Side-chain changes in a minibinder against aspartate 1-decarboxylase

This site on aspartate 1-decarboxylase from Actinomycetes mixes nonpolar side chains with acidic residues and exposed backbone. A binder has to cover the nonpolar surface without stripping water from polar groups that then find no partner.

The target sequence is: MMTGKIHRATITGADLHYVGSVTVDADLLDAADILPGEAVDIVDVTNGARLTTYTIPAERGSGELQINGAAAHLVHKGDIVILIAYGELDDVHARTYTPHVVFVDENNAIIETSDEPGQVPDNATGLVSSGQPFADYRSGYNSSESETTK

The starting design, a helical minibinder of 94 residues, is: SRRRIMKEVIEKFIEVLEELIEEAEKHNMSDEEIVELIRKREENLEKSVDSPEARRFAREFFDDFIEDVKVNGKDMLDHFKKNMERFLEYYKKQ

Folding the sequences together gives this model.
Amino acid sequence: MMTGKIHRATITGADLHYVGSVTVDADLLDAADILPGEAVDIVDVTNGARLTTYTIPAERGSGELQINGAAAHLVHKGDIVILIAYGELDDVHARTYTPHVVFVDENNAIIETSDEPGQVPDNATGLVSSGQPFADYRSGYNSSESETTK
Amino acid sequence: SRRRIMKEVIEKFIEVLEELIEEAEKHNMSDEEIVELIRKREENLEKSVDSPEARRFAREFFDDFIEDVKVNGKDMLDHFKKNMERFLEYYKKQ
């Protein structure tokens, strides 16, 4: 189940010389309810690449988002990415959990947080959000799981 | 809690890694000797961890550590020490 997201952040560095991890401003991790050491999926909006790695905390307020290792062949400095965290929730928590979505500016500074994935804050893009509440995605997750078993 | 479990694993990992770095420097160990030492310490840590998420972190971090030493040599120990310090600073605040 998706538990947190950092939406459309900018990659600030890429280093091929290390095996995979992603170094992330700890303010972004906290706002998305992602603990350092936990895994995230990274989705590159620019080129469609997707990878999974674990998070390393960076200095708070730095806006740092650095890709390490072979992933630097896929995701480049300046790319726009989405970081997605997943977690296991028991039945009670799964019924009431709302993912933490973090929206950032071009410097990876937090603009706003939202409980509803797909919403865009007014000051981020100038567009009014038309996204569905994430609770509706809970039904979609079930449908996706059923489709994978087709 | 999920945070306390991860903090405990990170703290154990940091202790293991500090001991490993000191031993590697003290004995001027080769890259191959360091890799073997890392593997043994990682196995022991994984066995002591009850959380699947924390166990996965420990395995992945140590696998990265081994690969970095194999590719880039023991100079990578300083980089992993820096990463340990980042984790330690984060988890100390609460």

All structures and binding changes come from computation on predicted interfaces, and none is measured. Each candidate is made from the best design so far, called the parent, and compared with it. Every change is in the binder.

Candidate 1 combines R2M, M76K and F87Y. In helix 1, binder R2 forms salt bridges with target D33 and E38. In helix 4, M76 rests on target Y18, and F87 covers target P36, G37, I56 and P57. Carrying these changes, the binder is predicted to attach far less firmly. Y87 adds a hydrogen bond to the target T55 backbone, but M2 cannot form salt bridges and K76 has no stable contact. These losses probably outweigh the gain.

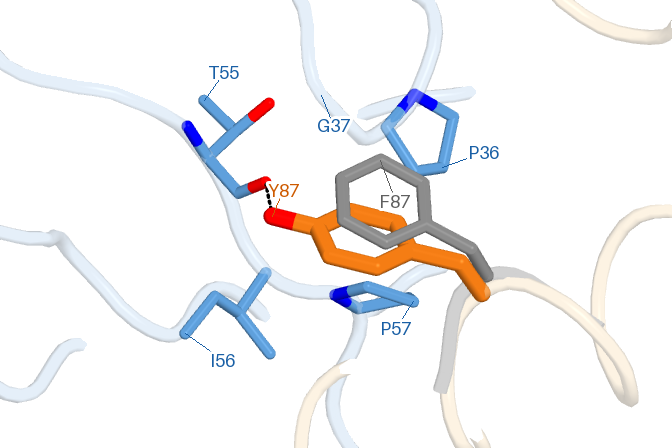
F87Y beside target P36, G37, T55, I56 and P57 (blue), with the old side chain (gray) overlaid on the pose of the new one (orange). Throughout, dashed lines are the polar contacts of just the one model drawn; some don't hold up in repeat predictions, and the text doesn't count them.

Candidate 2 makes F87L alone, at the same nonpolar patch. The change is likely beneficial for binding, and this design becomes the parent. The pose shifts: L87 exchanges target P57 for Y54, and binder M6 reaches target L35, G37 and E38. The smaller, still hydrophobic side chain may let the helices settle better.

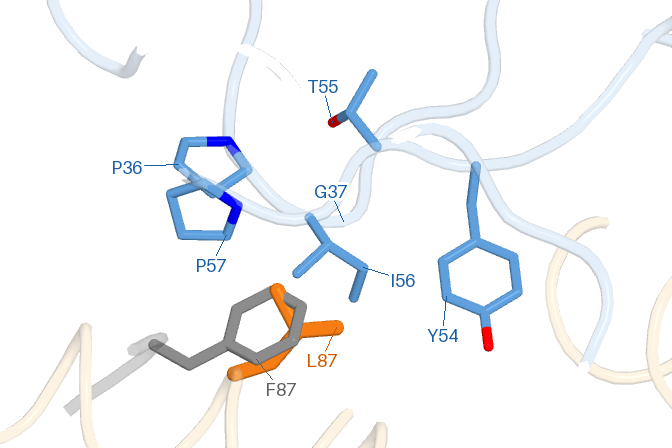
F87L with target P36, G37, Y54, I56 and P57.

Candidate 3 introduces F80S, R86K, L87K and Y91H in helix 4. Binder F80 touches target V19 and Y54, R86 touches target I56, L87 occupies the nonpolar patch, and Y91 hydrogen-bonds to the target P36 backbone. The set is predicted to be strongly affinity-reducing. K86 and H91 preserve their predecessors' main interactions, but S80 only grazes target V19, and K87 leaves target Y54 and I56. Lost nonpolar coverage and a charge on the patch are plausible causes.

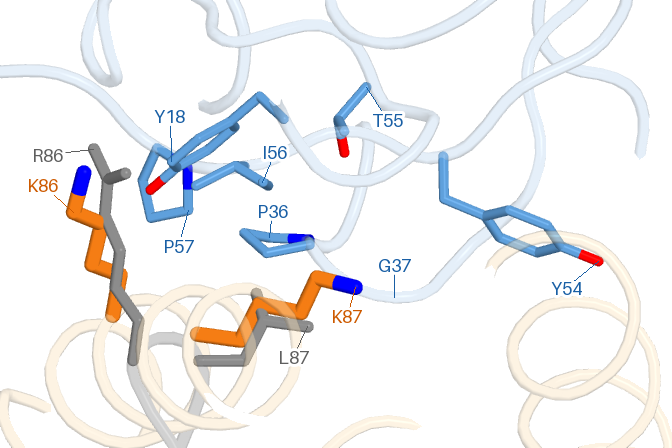
L87K and R86K with target P36, G37, Y54 and I56.

Candidate 4 carries E60Q, F61T and D64N in helix 3, plus N83F in helix 4. The old helix 3 residues together contact target G37, A39, T53 and Y54, while N83 hydrogen-bonds to target Y18, S21 and Y54. The computed consequence is greatly weakened binding. The new helix 3 residues hardly reach the target, and F83 retains only target I56. Losses of both packing and hydrogen bonds probably contribute.

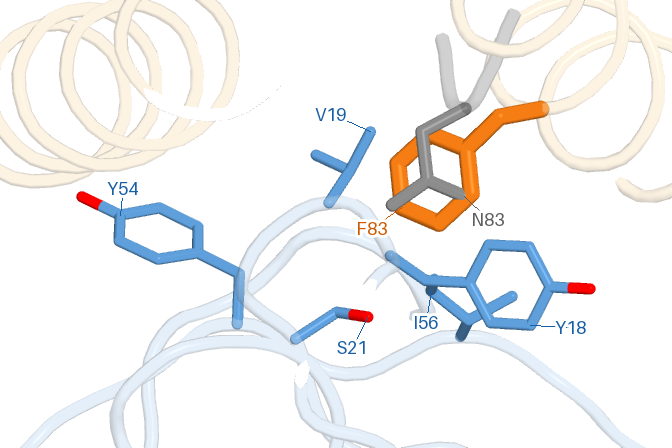
N83F with target Y18, V19, S21, Y54 and I56.

Candidate 5 makes E60V, where the glutamate lies against target A39. Carrying it, the binder is expected to attach about as firmly, and the parent stays. Valine keeps that contact, suggesting that the charge matters little here.

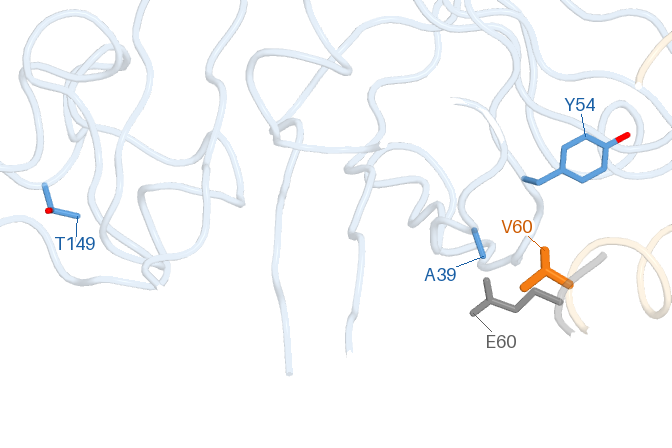
E60V with target A39 and Y54.

Candidate 6 combines P52S, D64T, F80K and Y90W. Binder P52 has no stable contact, D64 hydrogen-bonds to target T53, F80 covers target V19 and Y54, and Y90 meets target P36, P57 and R60. The combination is likely beneficial for binding and becomes the parent. S52 hydrogen-bonds to target E88, T64 rests on target Y54, and W90 spans target A26, P36 and P57. K80 stays on target V19 and hydrogen-bonds to Y54, as suits a long carbon chain with a polar tip. Any of these changes could supply the gain.

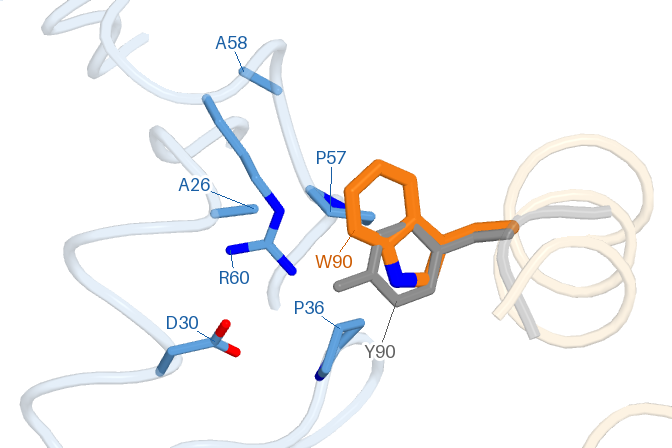
Y90W with target A26, P36, P57 and R60.

Candidate 7 makes N83W, replacing an amide that hydrogen-bonds to target Y18 and Y54. The change is predicted to be affinity-reducing. Tryptophan still touches target Y18, V19 and I56, but the hydrogen bonds disappear, suggesting that bulk cannot replace polar pairing here.

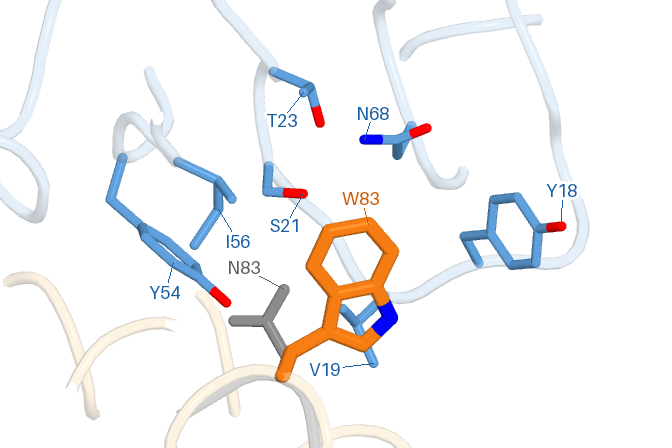
N83W with target Y18, V19, Y54 and I56.

Candidate 8 makes M76W, where methionine now touches target V19. The modelled consequence is weakened binding. W76 lies against target H17 and Y18 instead, while binder E60 leaves target T53 and Y54, and binder D68 leaves target V19. Although other contacts form, accommodating the large ring may disturb helix 3.

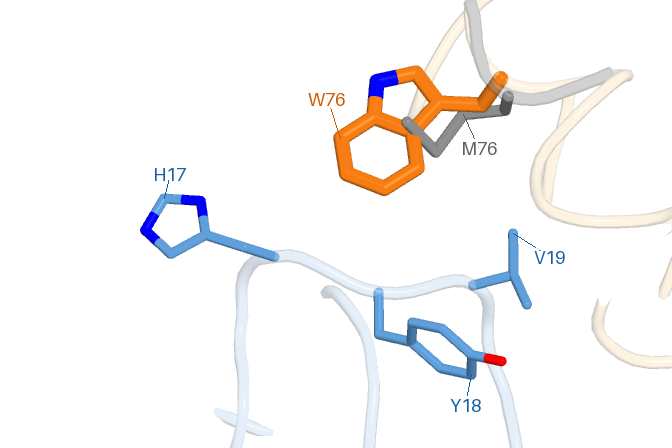
M76W with target H17, Y18 and V19.

Candidate 9 introduces R2E, F57M and D68I. Binder R2 pairs with target D33 and E38. In helix 3, F57 touches target L35 and E38, and D68 hydrogen-bonds to the target G20 backbone. With these changes, the binder is predicted to attach much less firmly. The salt bridges and that hydrogen bond vanish, and M57 only brushes target L35. Placing a negative charge near the target's acids is a likely cost, though it is not tested alone.

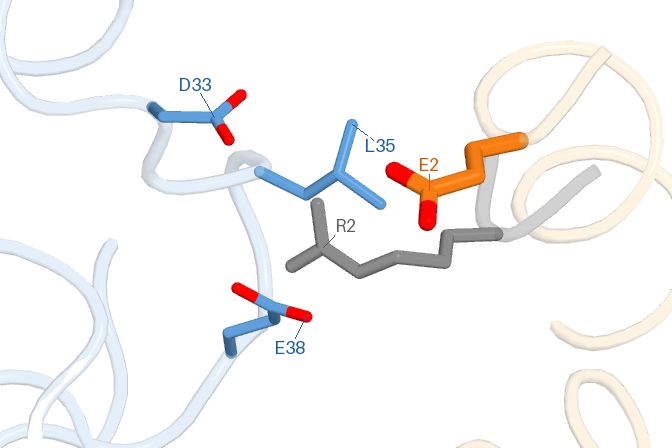
R2E with target D33, L35 and E38.

Candidate 10 carries E53L, R86A and L87F. Binder E53 grazes target E88, R86 has no persistent contact, and L87 covers target P36, G37 and I56. Relative to the parent, the set is likely detrimental to binding. L53 reaches target E38 and F87 adds target P57, but binder R56 loses its salt bridge to target E38. The result agrees with the earlier preference for leucine at 87, although the other changes may contribute.

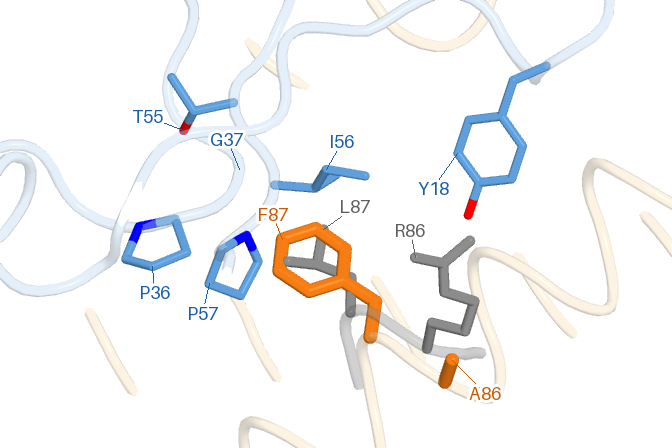
L87F and R86A with target P36, G37, I56 and P57.

Candidate 11 combines E53V, R56D and F61L in helix 3. Binder E53 skims target E88, R56 bonds to target E38 and the Y86 backbone, and F61 lies on target G37 and Y54. The prediction classes the set as affinity-reducing. Neither V53 nor D56 holds a contact, and L61 keeps only target Y54. Reversing the charge near target E38 and shrinking the side chain at 61 may both hurt.

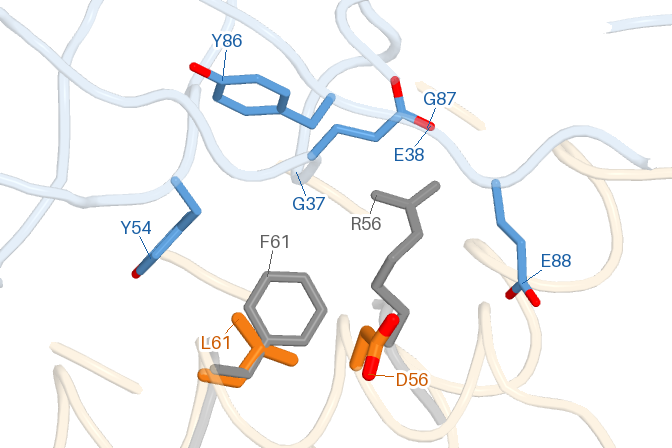
F61L and R56D with target G37, E38, Y54 and Y86.

Candidate 12 makes E60F, where glutamate now lies across target A39, T52, T53 and Y54. The expected consequence is roughly preserved binding, and the parent stays. Phenylalanine covers the same residues. As with valine, the position appears to accept packing from quite different side chains.

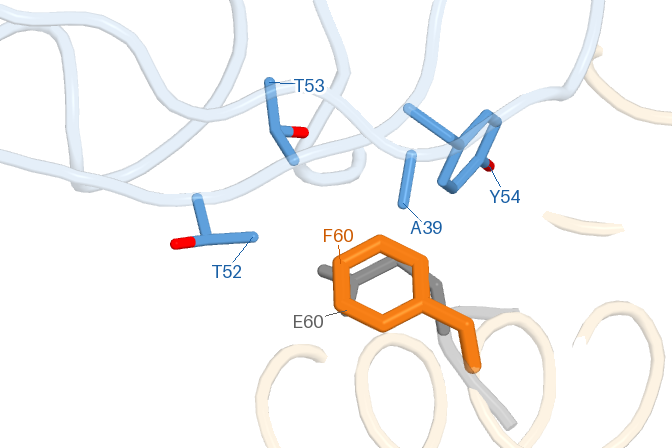
E60F with target A39, T52, T53 and Y54.

Candidate 13 makes R3F in helix 1, where arginine only brushes target L35. Carrying it, the binder is predicted to attach less firmly. Phenylalanine is just as peripheral, so the local contacts do not explain the result. The effect may be indirect, since binder E60 and K80 both lose interactions with target Y54.

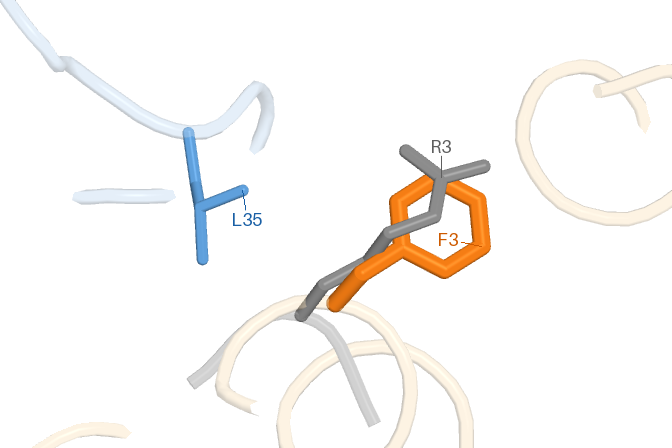
R3F with target L35.

Candidate 14 makes Q94N at the binder's C terminus, which scarcely reaches target R60. The change is likely neutral for binding and is not kept. The shorter amide makes the same marginal contact, so little seems to depend on it.

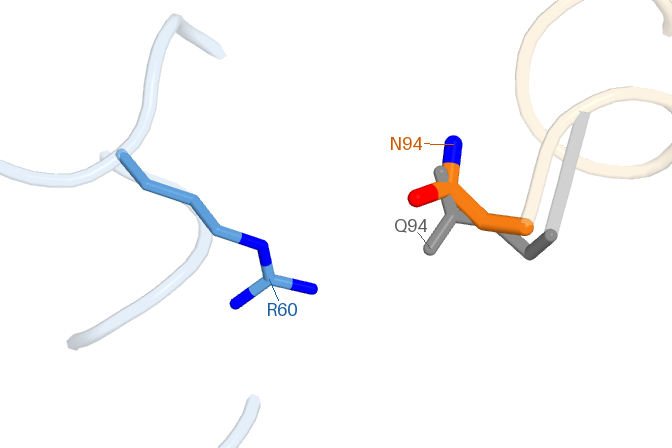
Q94N with target R60.

Candidate 15 introduces R56K, H79E and N83Q. Binder R56 pairs with target E38, H79 skims target H17, Y18 and V19, and N83 hydrogen-bonds to target Y18 and Y54. The set is predicted to be affinity-enhancing and becomes the parent. K56 gives up the salt bridge and rests on target A39, while E79 remains peripheral. Q83 hydrogen-bonds to target S21 and Y54 and keeps contact with V19 and I56. The longer amide may fit these hydroxyl groups better, but its effect is not isolated.

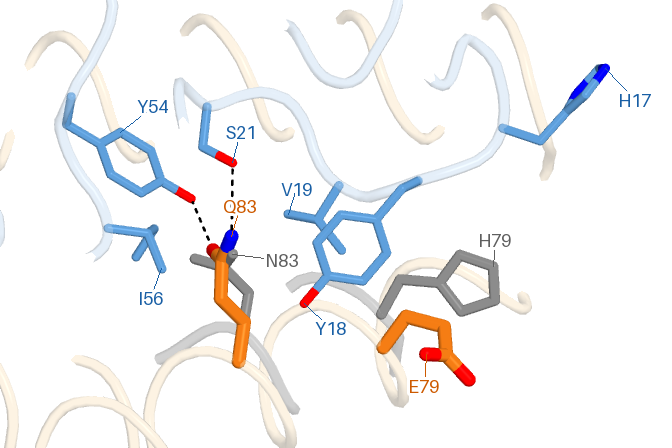
N83Q and H79E with target H17, Y18, V19, S21, Y54 and I56.

Candidate 16 carries E60T, D68I and Q83W. Binder E60 lies along target T52, T53 and Y54, D68 bonds to the target G20 backbone, and Q83 bonds to target S21 and Y54. The computed consequence is greatly weakened binding. T60 touches only target A39, and the hydrogen bonds from 68 and 83 are gone. Since position 60 tolerates other changes and tryptophan at 83 is unfavorable alone, those lost bonds are the likelier cause.

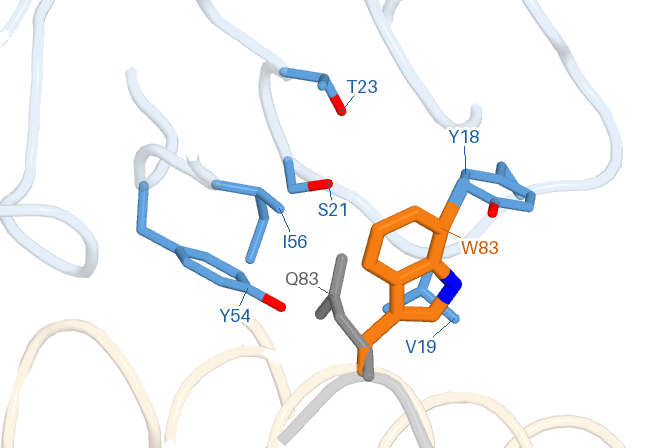
Q83W with target Y18, V19, S21, Y54 and I56.

Candidate 17 makes F57L, where the ring now rests on target G37 and Y54. Carrying it, the binder is expected to attach with about equal firmness, and the parent stays. L57 touches target E38 instead, while binder F61 takes over target G37 and Y54, which may compensate.

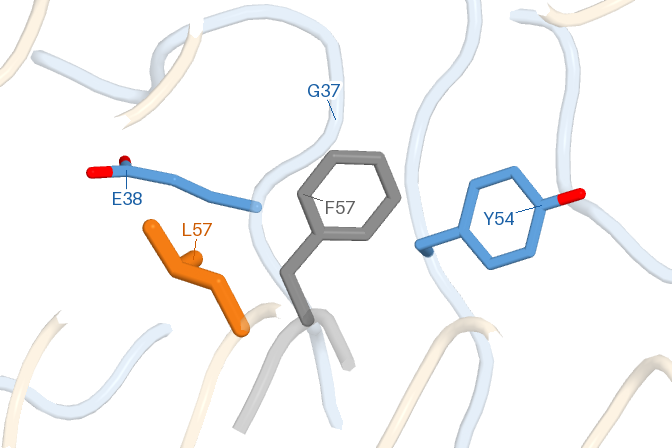
F57L with target G37, E38 and Y54.

The best design overall is candidate 15, which carries P52S, R56K, D64T, H79E, F80K, N83Q, L87 from F87L, and Y90W. It is predicted to bind far better than the start, and its interface is modelled with confidence.

Its sequence is: SRRRIMKEVIEKFIEVLEELIEEAEKHNMSDEEIVELIRKREENLEKSVDSSEARKFAREFFDTFIEDVKVNGKDMLDEKKKQMERLLEWYKKQ

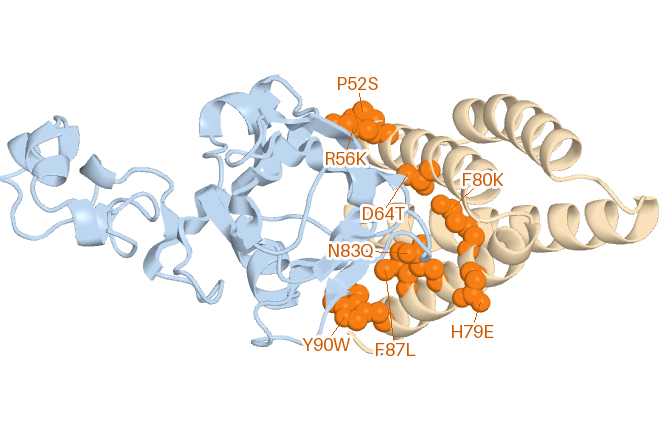
The final complex, with the target pale blue, the binder pale orange and the side chains that differ from the start as orange spheres.

The predictions favor a binder that covers the target's P36 and P57 patch with nonpolar side chains and supplies hydrogen bonds around target S21 and Y54. The clearest preferences are leucine over phenylalanine at binder position 87 and an amide over a bulky ring at 83. Binder W90 and Y91 complete the cover of the patch, and T64, K80 and M84 gather around target Y54, although none is tested alone. Grouped changes also support a positive residue at binder position 2, facing target D33 and E38, and a hydrogen-bond acceptor at 68, facing the target G20 backbone.

Binder positions 57, 60 and 94 tolerate the single changes tried. The predictions disfavor tryptophan at 76 or 83 and phenylalanine at 3. With less certainty, they also argue against a charge at 87, a smaller side chain at 61, and acidic residues at 2 or 56, near the target's own acids.